# Shaping a nanobody interface against Mpal_0722

The target is the UPF0305 protein Mpal_0722 from Methanomicrobiales: MNGSDLLLRIQSDLEEISGYTSRIAVEIPLRSEEPSTIISRLAVYNYQTYLEIRSLSGIAPDFEIDEKRLGQMYSVLAHYLDRYAPGNEDLHCYVTAISIYLTFIAHKPLHPPGSFSEEIQIVRRGSLYYCSGRRKFIRDNPSLCRFCVCQPA

The starting binder is a 125-residue nanobody: QVQLQESGGGLVQAGGSLRLSCAASGRAYEIRGMGWFRQAPGKEREFVAAIRWYSGSAKYVDSVKGRFTISRDNSKNTVYLEMNSLKPEDTAVYYCGAILSFRGNIALEEDYNYWGQGTQVTVSS

The site is largely helical and rich in acidic residues. The binder's CDR1 meets target Arg9, Asp13 and the stretch from Glu67 to Tyr74. CDR2 lies against target Glu89 and His92, while CDR3 reaches Arg9, Glu16, Ile17, Glu89 and Cys93. Numbering is sequential along each chain and follows no antibody scheme.

All structures here are modeled, so every binding effect is a prediction rather than a measurement. Each variant is made from, and compared with, the best design so far, called the parent sequence. Substitutions always refer to the binder.

## 1. R27E/L100F

The R27E/L100F form of the binder is predicted to grip the target far less tightly. In the parent sequence, CDR1 Arg27 forms a salt bridge with target Glu67, and the backbone of CDR3 Leu100 hydrogen-bonds to target Arg9. The variant has no reliable modeled pose. Placing an acid opposite Glu67 plausibly causes repulsion, although the bulkier Phe100 may also contribute.

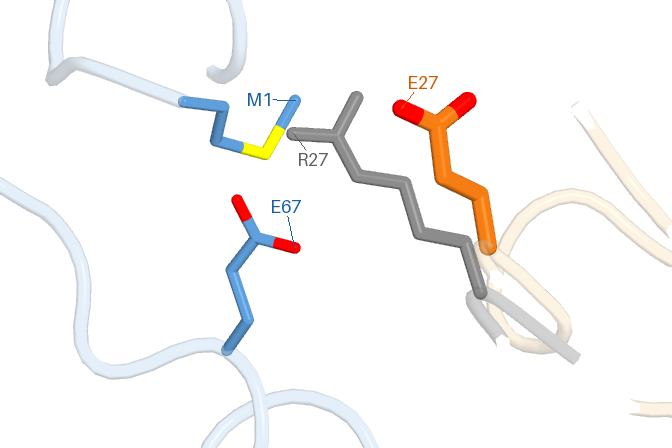
R27E beside target Met1 and Glu67, with the old side chain gray, the new one orange and target residues blue. Throughout, dashed lines are the polar contacts of just the one model drawn; the text goes by what most predictions agree on, which may be fewer bonds.

## 2. E109P

Under the E109P variant, predicted interaction with the target is essentially unaffected. Neither glutamate nor proline at this CDR3 position makes a lasting target contact, which probably explains the indifference. The parent sequence stays.

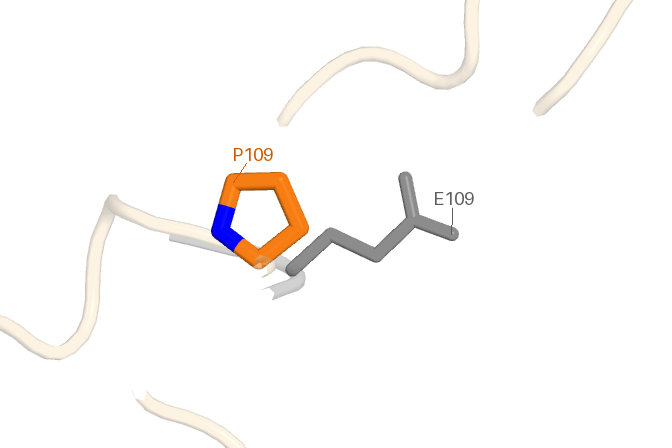
E109P, with no target residue near enough to draw.

## 3. F102E

Once F102E is made, the binder is expected to grip more loosely than the parent sequence does. In CDR3, Phe102 packs against target Glu16, Ile17, Glu89 and Cys93. Glutamate keeps the backbone hydrogen bond to Glu16 but loses Ile17 and Glu89. Trading a ring for a negative charge among acidic neighbors likely accounts for the decline.

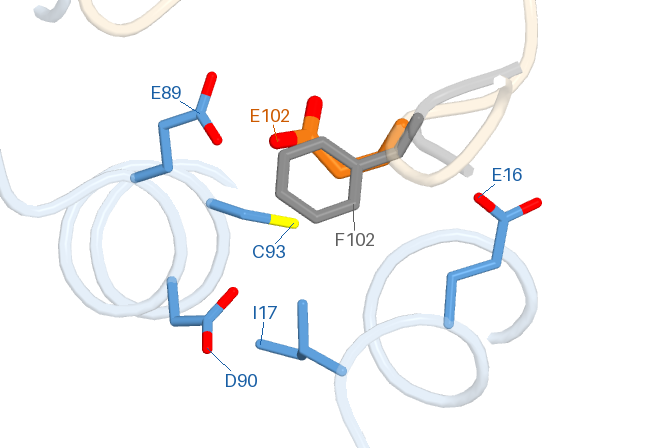
F102E among target Glu16, Ile17, Glu89, Asp90 and Cys93.

## 4. Y29F/R103N

The Y29F/R103N binder is predicted to hold the target less tightly. In CDR1, Phe29 retains tyrosine's packing on target Leu70, Gly71 and Tyr74 and adds Met1, but loses the hydrogen bond and packing with Glu67. In CDR3, Asn103 keeps arginine's contacts with target Glu16 and adds a hydrogen bond to its backbone, yet removes a positive charge near an acidic surface. Either change could be responsible.

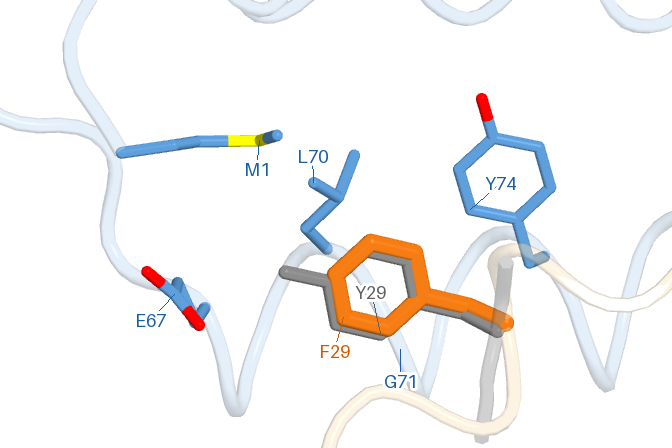
Y29F beside target Met1, Glu67, Leu70, Gly71 and Tyr74.

## 5. R27H/R32D

With R27H/R32D, modeled interaction is strongly disfavored. The parent's CDR1 has salt bridges from Arg27 to target Glu67 and from Arg32 to target Asp13, though Arg32 also sits near the like-charged target Arg9. No dependable pose emerges for the variant. Histidine is shorter and mostly neutral, and aspartate reverses the charge, so both bridges are probably forfeited.

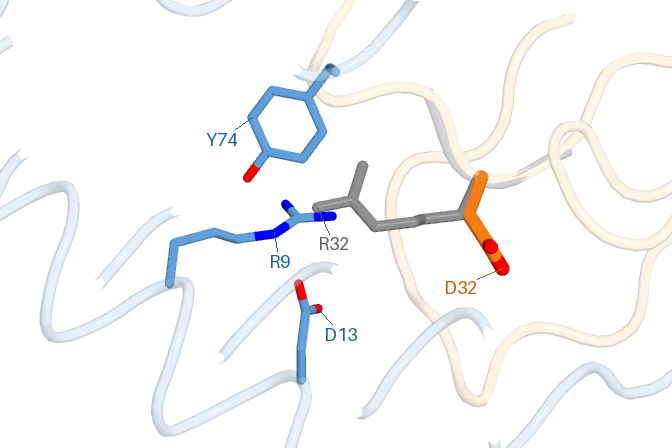
R32D, overlaid on the parent's pose, near target Arg9, Asp13 and Tyr74.

## 6. R32A/Y54W

After R32A/Y54W, the predicted grip is much looser than that of the parent sequence, and the binder's placement becomes uncertain. Alanine cannot reproduce Arg32's bridge to target Asp13. Tryptophan may also crowd the spot where CDR2 Tyr54 rests on target His92, but the two effects cannot be separated.

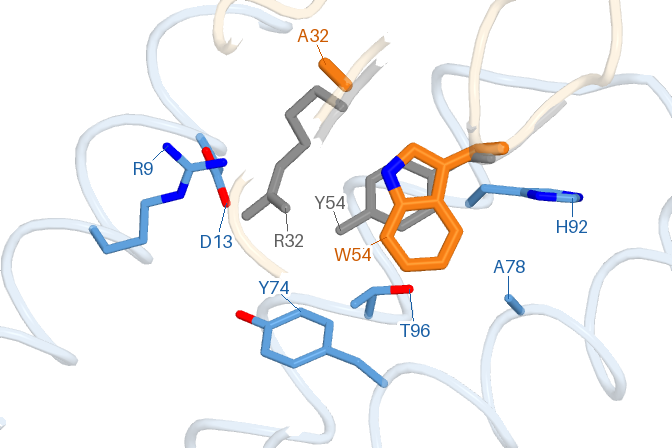
Y54W and R32A with target Arg9, Asp13, Tyr74, Ala78, His92 and Thr96.

## 7. Y29R/F102R

The Y29R/F102R form is computed to grip far less tightly, with no trustworthy pose. Both substitutions replace a well-packed ring: Tyr29 against target Leu70, Gly71 and Tyr74, and Phe102 against target Ile17 and Cys93. Positive charge, even on this acidic target, apparently cannot make up for losing both.

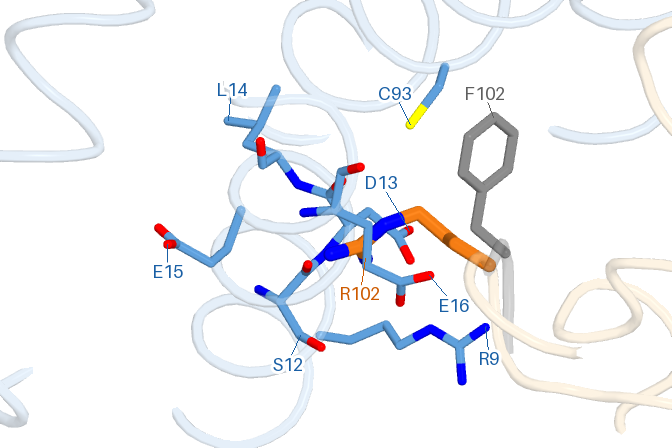
F102R, overlaid on the parent's pose, near target Arg9, Asp13, Glu16 and Cys93.

## 8. F102W

Under F102W, interaction is predicted to be favored. Tryptophan gives up phenylalanine's packing on target Glu16, Ile17 and Glu89, but keeps Cys93 and the backbone bond to Glu16. It now packs on target Asp13 and His92 and hydrogen-bonds to Asp13. Meanwhile, binder Tyr54 replaces binder Asn74 against target Ala78.

The indole offers both a broad face and an NH donor, which probably suits this partly acidic patch. This variant becomes the parent sequence.

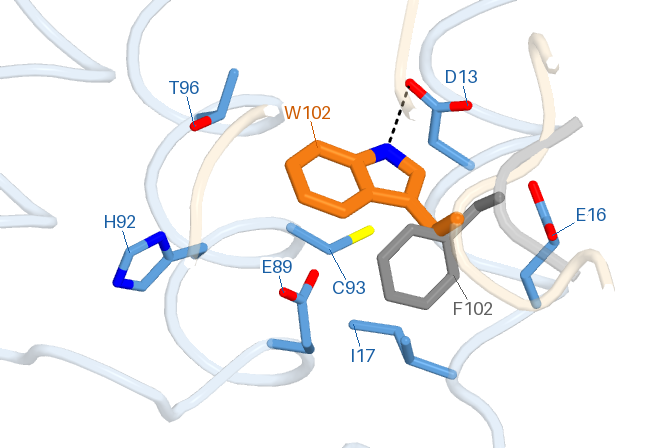
F102W among target Asp13, Glu16, Ile17, Glu89, His92, Cys93 and Thr96.

## 9. W102S

Once W102S is made, the expected grip is looser than the parent's. Serine retains only the backbone bond to target Glu16, leaving Asp13, His92 and Cys93. Binder Tyr54 trades target Ala78 for Cys93, evidently without compensating. The backbone bond survives in weaker and stronger variants alike, so the side chain seems to make the difference.

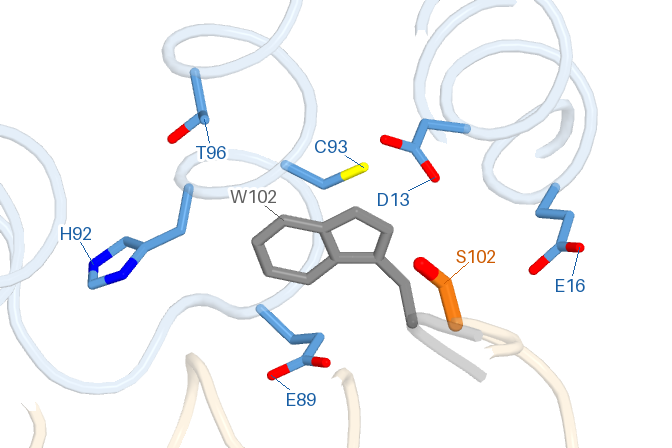
W102S with target Asp13, Glu16, Glu89, His92, Cys93 and Thr96.

## 10. Y54K

The Y54K form is predicted to grip less tightly. Like tyrosine, lysine packs on target Ala78 and His92, and it even adds a hydrogen bond to His92. However, binder Arg52 stops packing on target Glu89. These contacts do not clearly explain the decline, though confining a flexible, charged side chain may carry a cost.

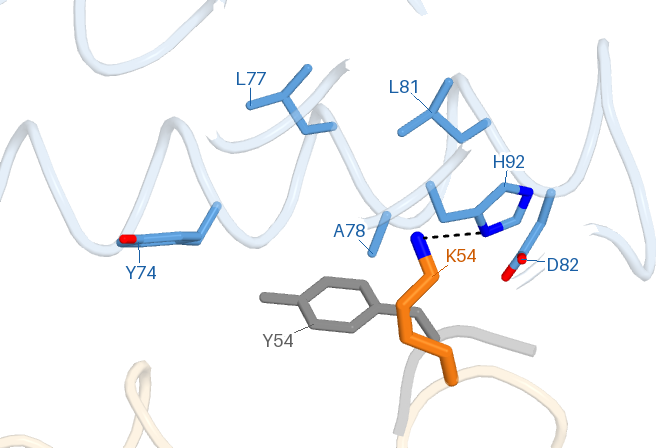
Y54K near target Tyr74, Ala78, Asp82 and His92.

## 11. E30W/R103K

With E30W/R103K, modeled interaction is favored. In CDR1, Glu30 offers only a backbone hydrogen bond to target Arg9. Tryptophan keeps it, packs on target Met1, Arg9 and Tyr74, and hydrogen-bonds to Tyr74. Lys103 preserves arginine's contacts with target Glu16 and the salt bridge it makes to Asp90 in this parent. Elsewhere, binder Arg32 loses its bridge to target Asp13.

The new contacts belong to Trp30, but neither substitution is tested alone. Both enter the parent sequence.

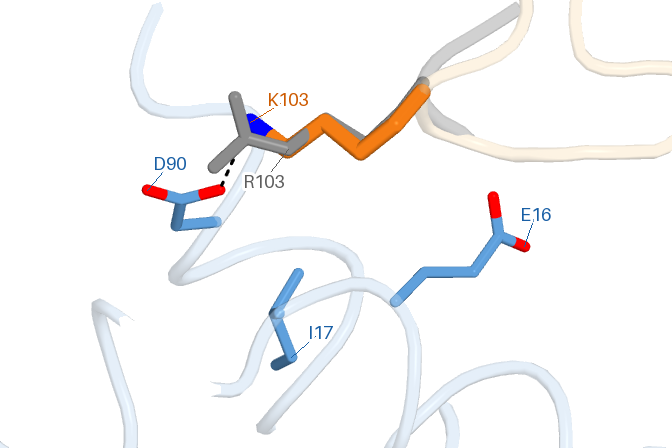
R103K beside target Glu16, Ile17 and Asp90.

## 12. Y29F/Y54T

After Y29F/Y54T, the binder is expected to grip more tightly than the parent sequence does. Phe29 again trades the hydrogen bond to target Glu67 for packing on Met1, keeping Leu70, Gly71 and Tyr74. The smaller Thr54 stays on target His92 but leaves Ala78, and binder Ser55 loses its hydrogen bond to target Glu89.

The contacts offer no clear reason for the gain. Y29F also appears in the weaker variant 4, so its companion substitution or the surrounding sequence evidently matters. Both substitutions are carried forward.

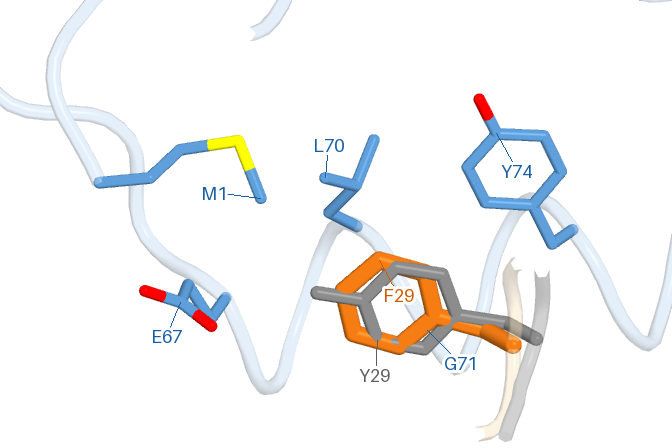
Y29F against target Met1, Glu67, Leu70, Gly71 and Tyr74.

## 13. R32Y/R52N

The R32Y/R52N form is predicted to hold the target far less tightly and lacks a credible pose. In the parent, Arg32 sits near target Arg9 without a salt bridge, while CDR2 Arg52 pairs with target Glu89. Losing that pair, along with overall positive charge, may outweigh any relief of repulsion from Arg9.

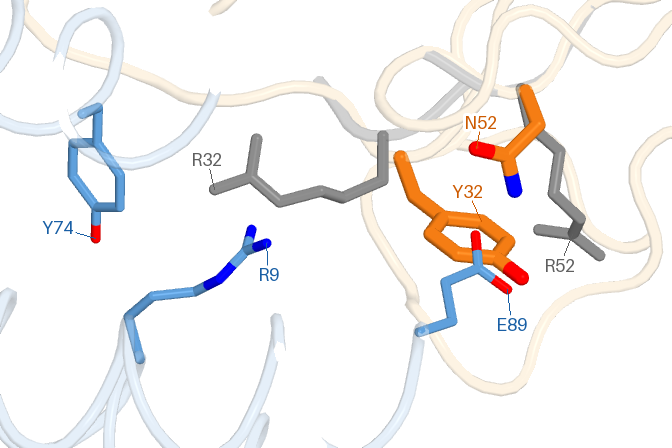
R32Y and R52N, overlaid on the parent's pose, with target Arg9, Tyr74 and Glu89.

## 14. W30S/K103A

Under W30S/K103A, computed interaction is strongly disfavored, and the pose is unresolved. Serine is too small to match Trp30's packing on target Met1, Arg9 and Tyr74. Alanine cannot form Lys103's bridge to target Asp90 and offers little surface to Glu16 and Ile17. Weakening both loops together probably explains the size of the drop.

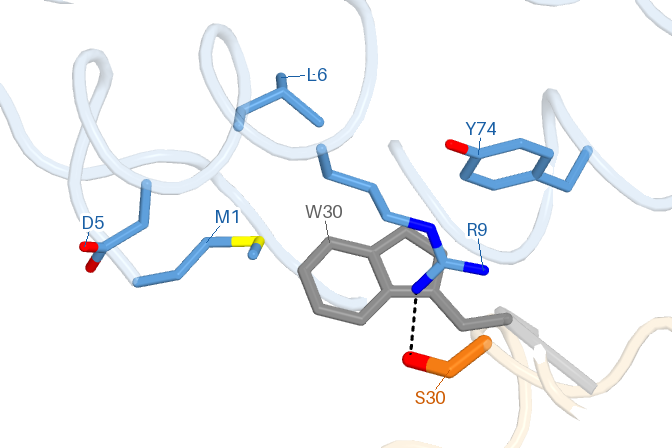
W30S with target Met1, Asp5, Leu6, Arg9 and Tyr74.

## 15. F29W/W30D

Once F29W/W30D is made, the predicted grip is looser than the parent's. Trp29 touches the same target residues as phenylalanine. Asp30 forms a salt bridge with target Arg9 but surrenders tryptophan's packing and hydrogen bonds. Binder Arg32 and Ser55 regain their links to target Asp13 and Glu89, while binder Arg27 loses contact with target Met1. The added polar pairs seem a poor exchange for the packing at position 30, though Trp29 may share responsibility.

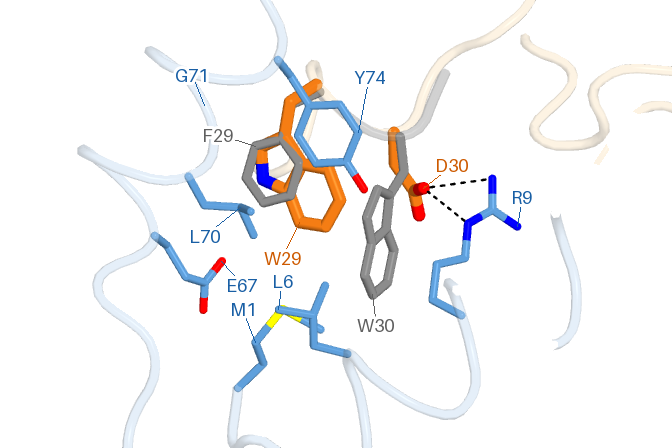
F29W and W30D with target Met1, Leu6, Arg9, Glu67, Leu70, Gly71 and Tyr74.

## 16. K103L/G104P

The K103L/G104P form is expected to grip far less tightly. Leu103 keeps the backbone bond to target Glu16 and packing on Ile17, but loses the Asp90 salt bridge and packing on Glu16. Gly104 only grazes Glu16, and proline makes no persistent contact. Both the missing charge and proline's restriction of the CDR3 backbone could contribute.

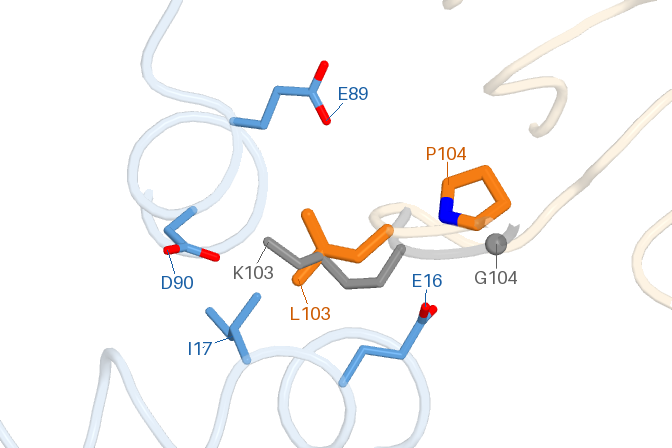
K103L and G104P near target Glu16, Ile17, Glu89 and Asp90.

## What the target wants

The best design is variant 12, which carries Y29F/E30W/Y54T/F102W/R103K and is predicted to bind far better than the start.

Its sequence is: QVQLQESGGGLVQAGGSLRLSCAASGRAFWIRGMGWFRQAPGKEREFVAAIRWTSGSAKYVDSVKGRFTISRDNSKNTVYLEMNSLKPEDTAVYYCGAILSWKGNIALEEDYNYWGQGTQVTVSS

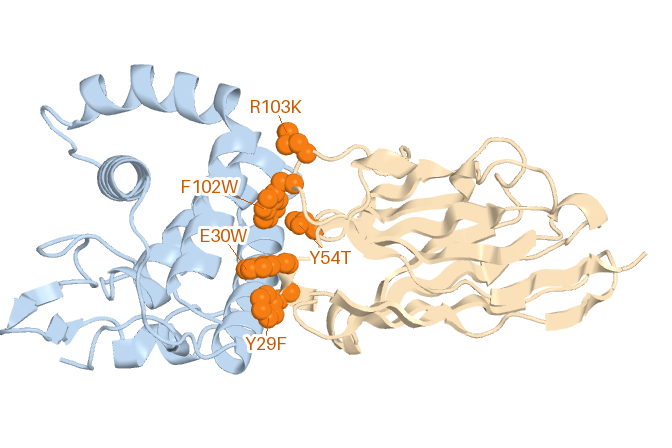
The final complex, with the target pale blue, the binder pale orange and the substituted side chains as orange spheres.

The predictions favor aromatic side chains at three binder positions. Phe29 covers target Met1, Leu70, Gly71 and Tyr74. Trp30 lies against target Met1, Arg9 and Tyr74, and Trp102 against Asp13, His92, Cys93 and Thr96. Each tryptophan combines packing with hydrogen bonding, and the evidence is cleanest at 102, where substitutions are tested singly.

They also favor keeping positive charges opposite target acids: Arg27 with Glu67, Arg52 with Glu89 and Lys103 with Asp90. Arg32 seems worth retaining too, although all these charges are removed only in paired substitutions. Compact threonine is accommodated at 54, and the backbones of binder residues 30, 100, 102 and 103 fasten the loops to target Arg9 and Glu16.

The models argue against small or charged replacements for the aromatic anchors, stripping or reversing the positive charges, lysine at 54, and possibly proline at 104. An extra hydrogen bond or salt bridge does not by itself ensure better predicted binding, especially when it comes at the expense of packing.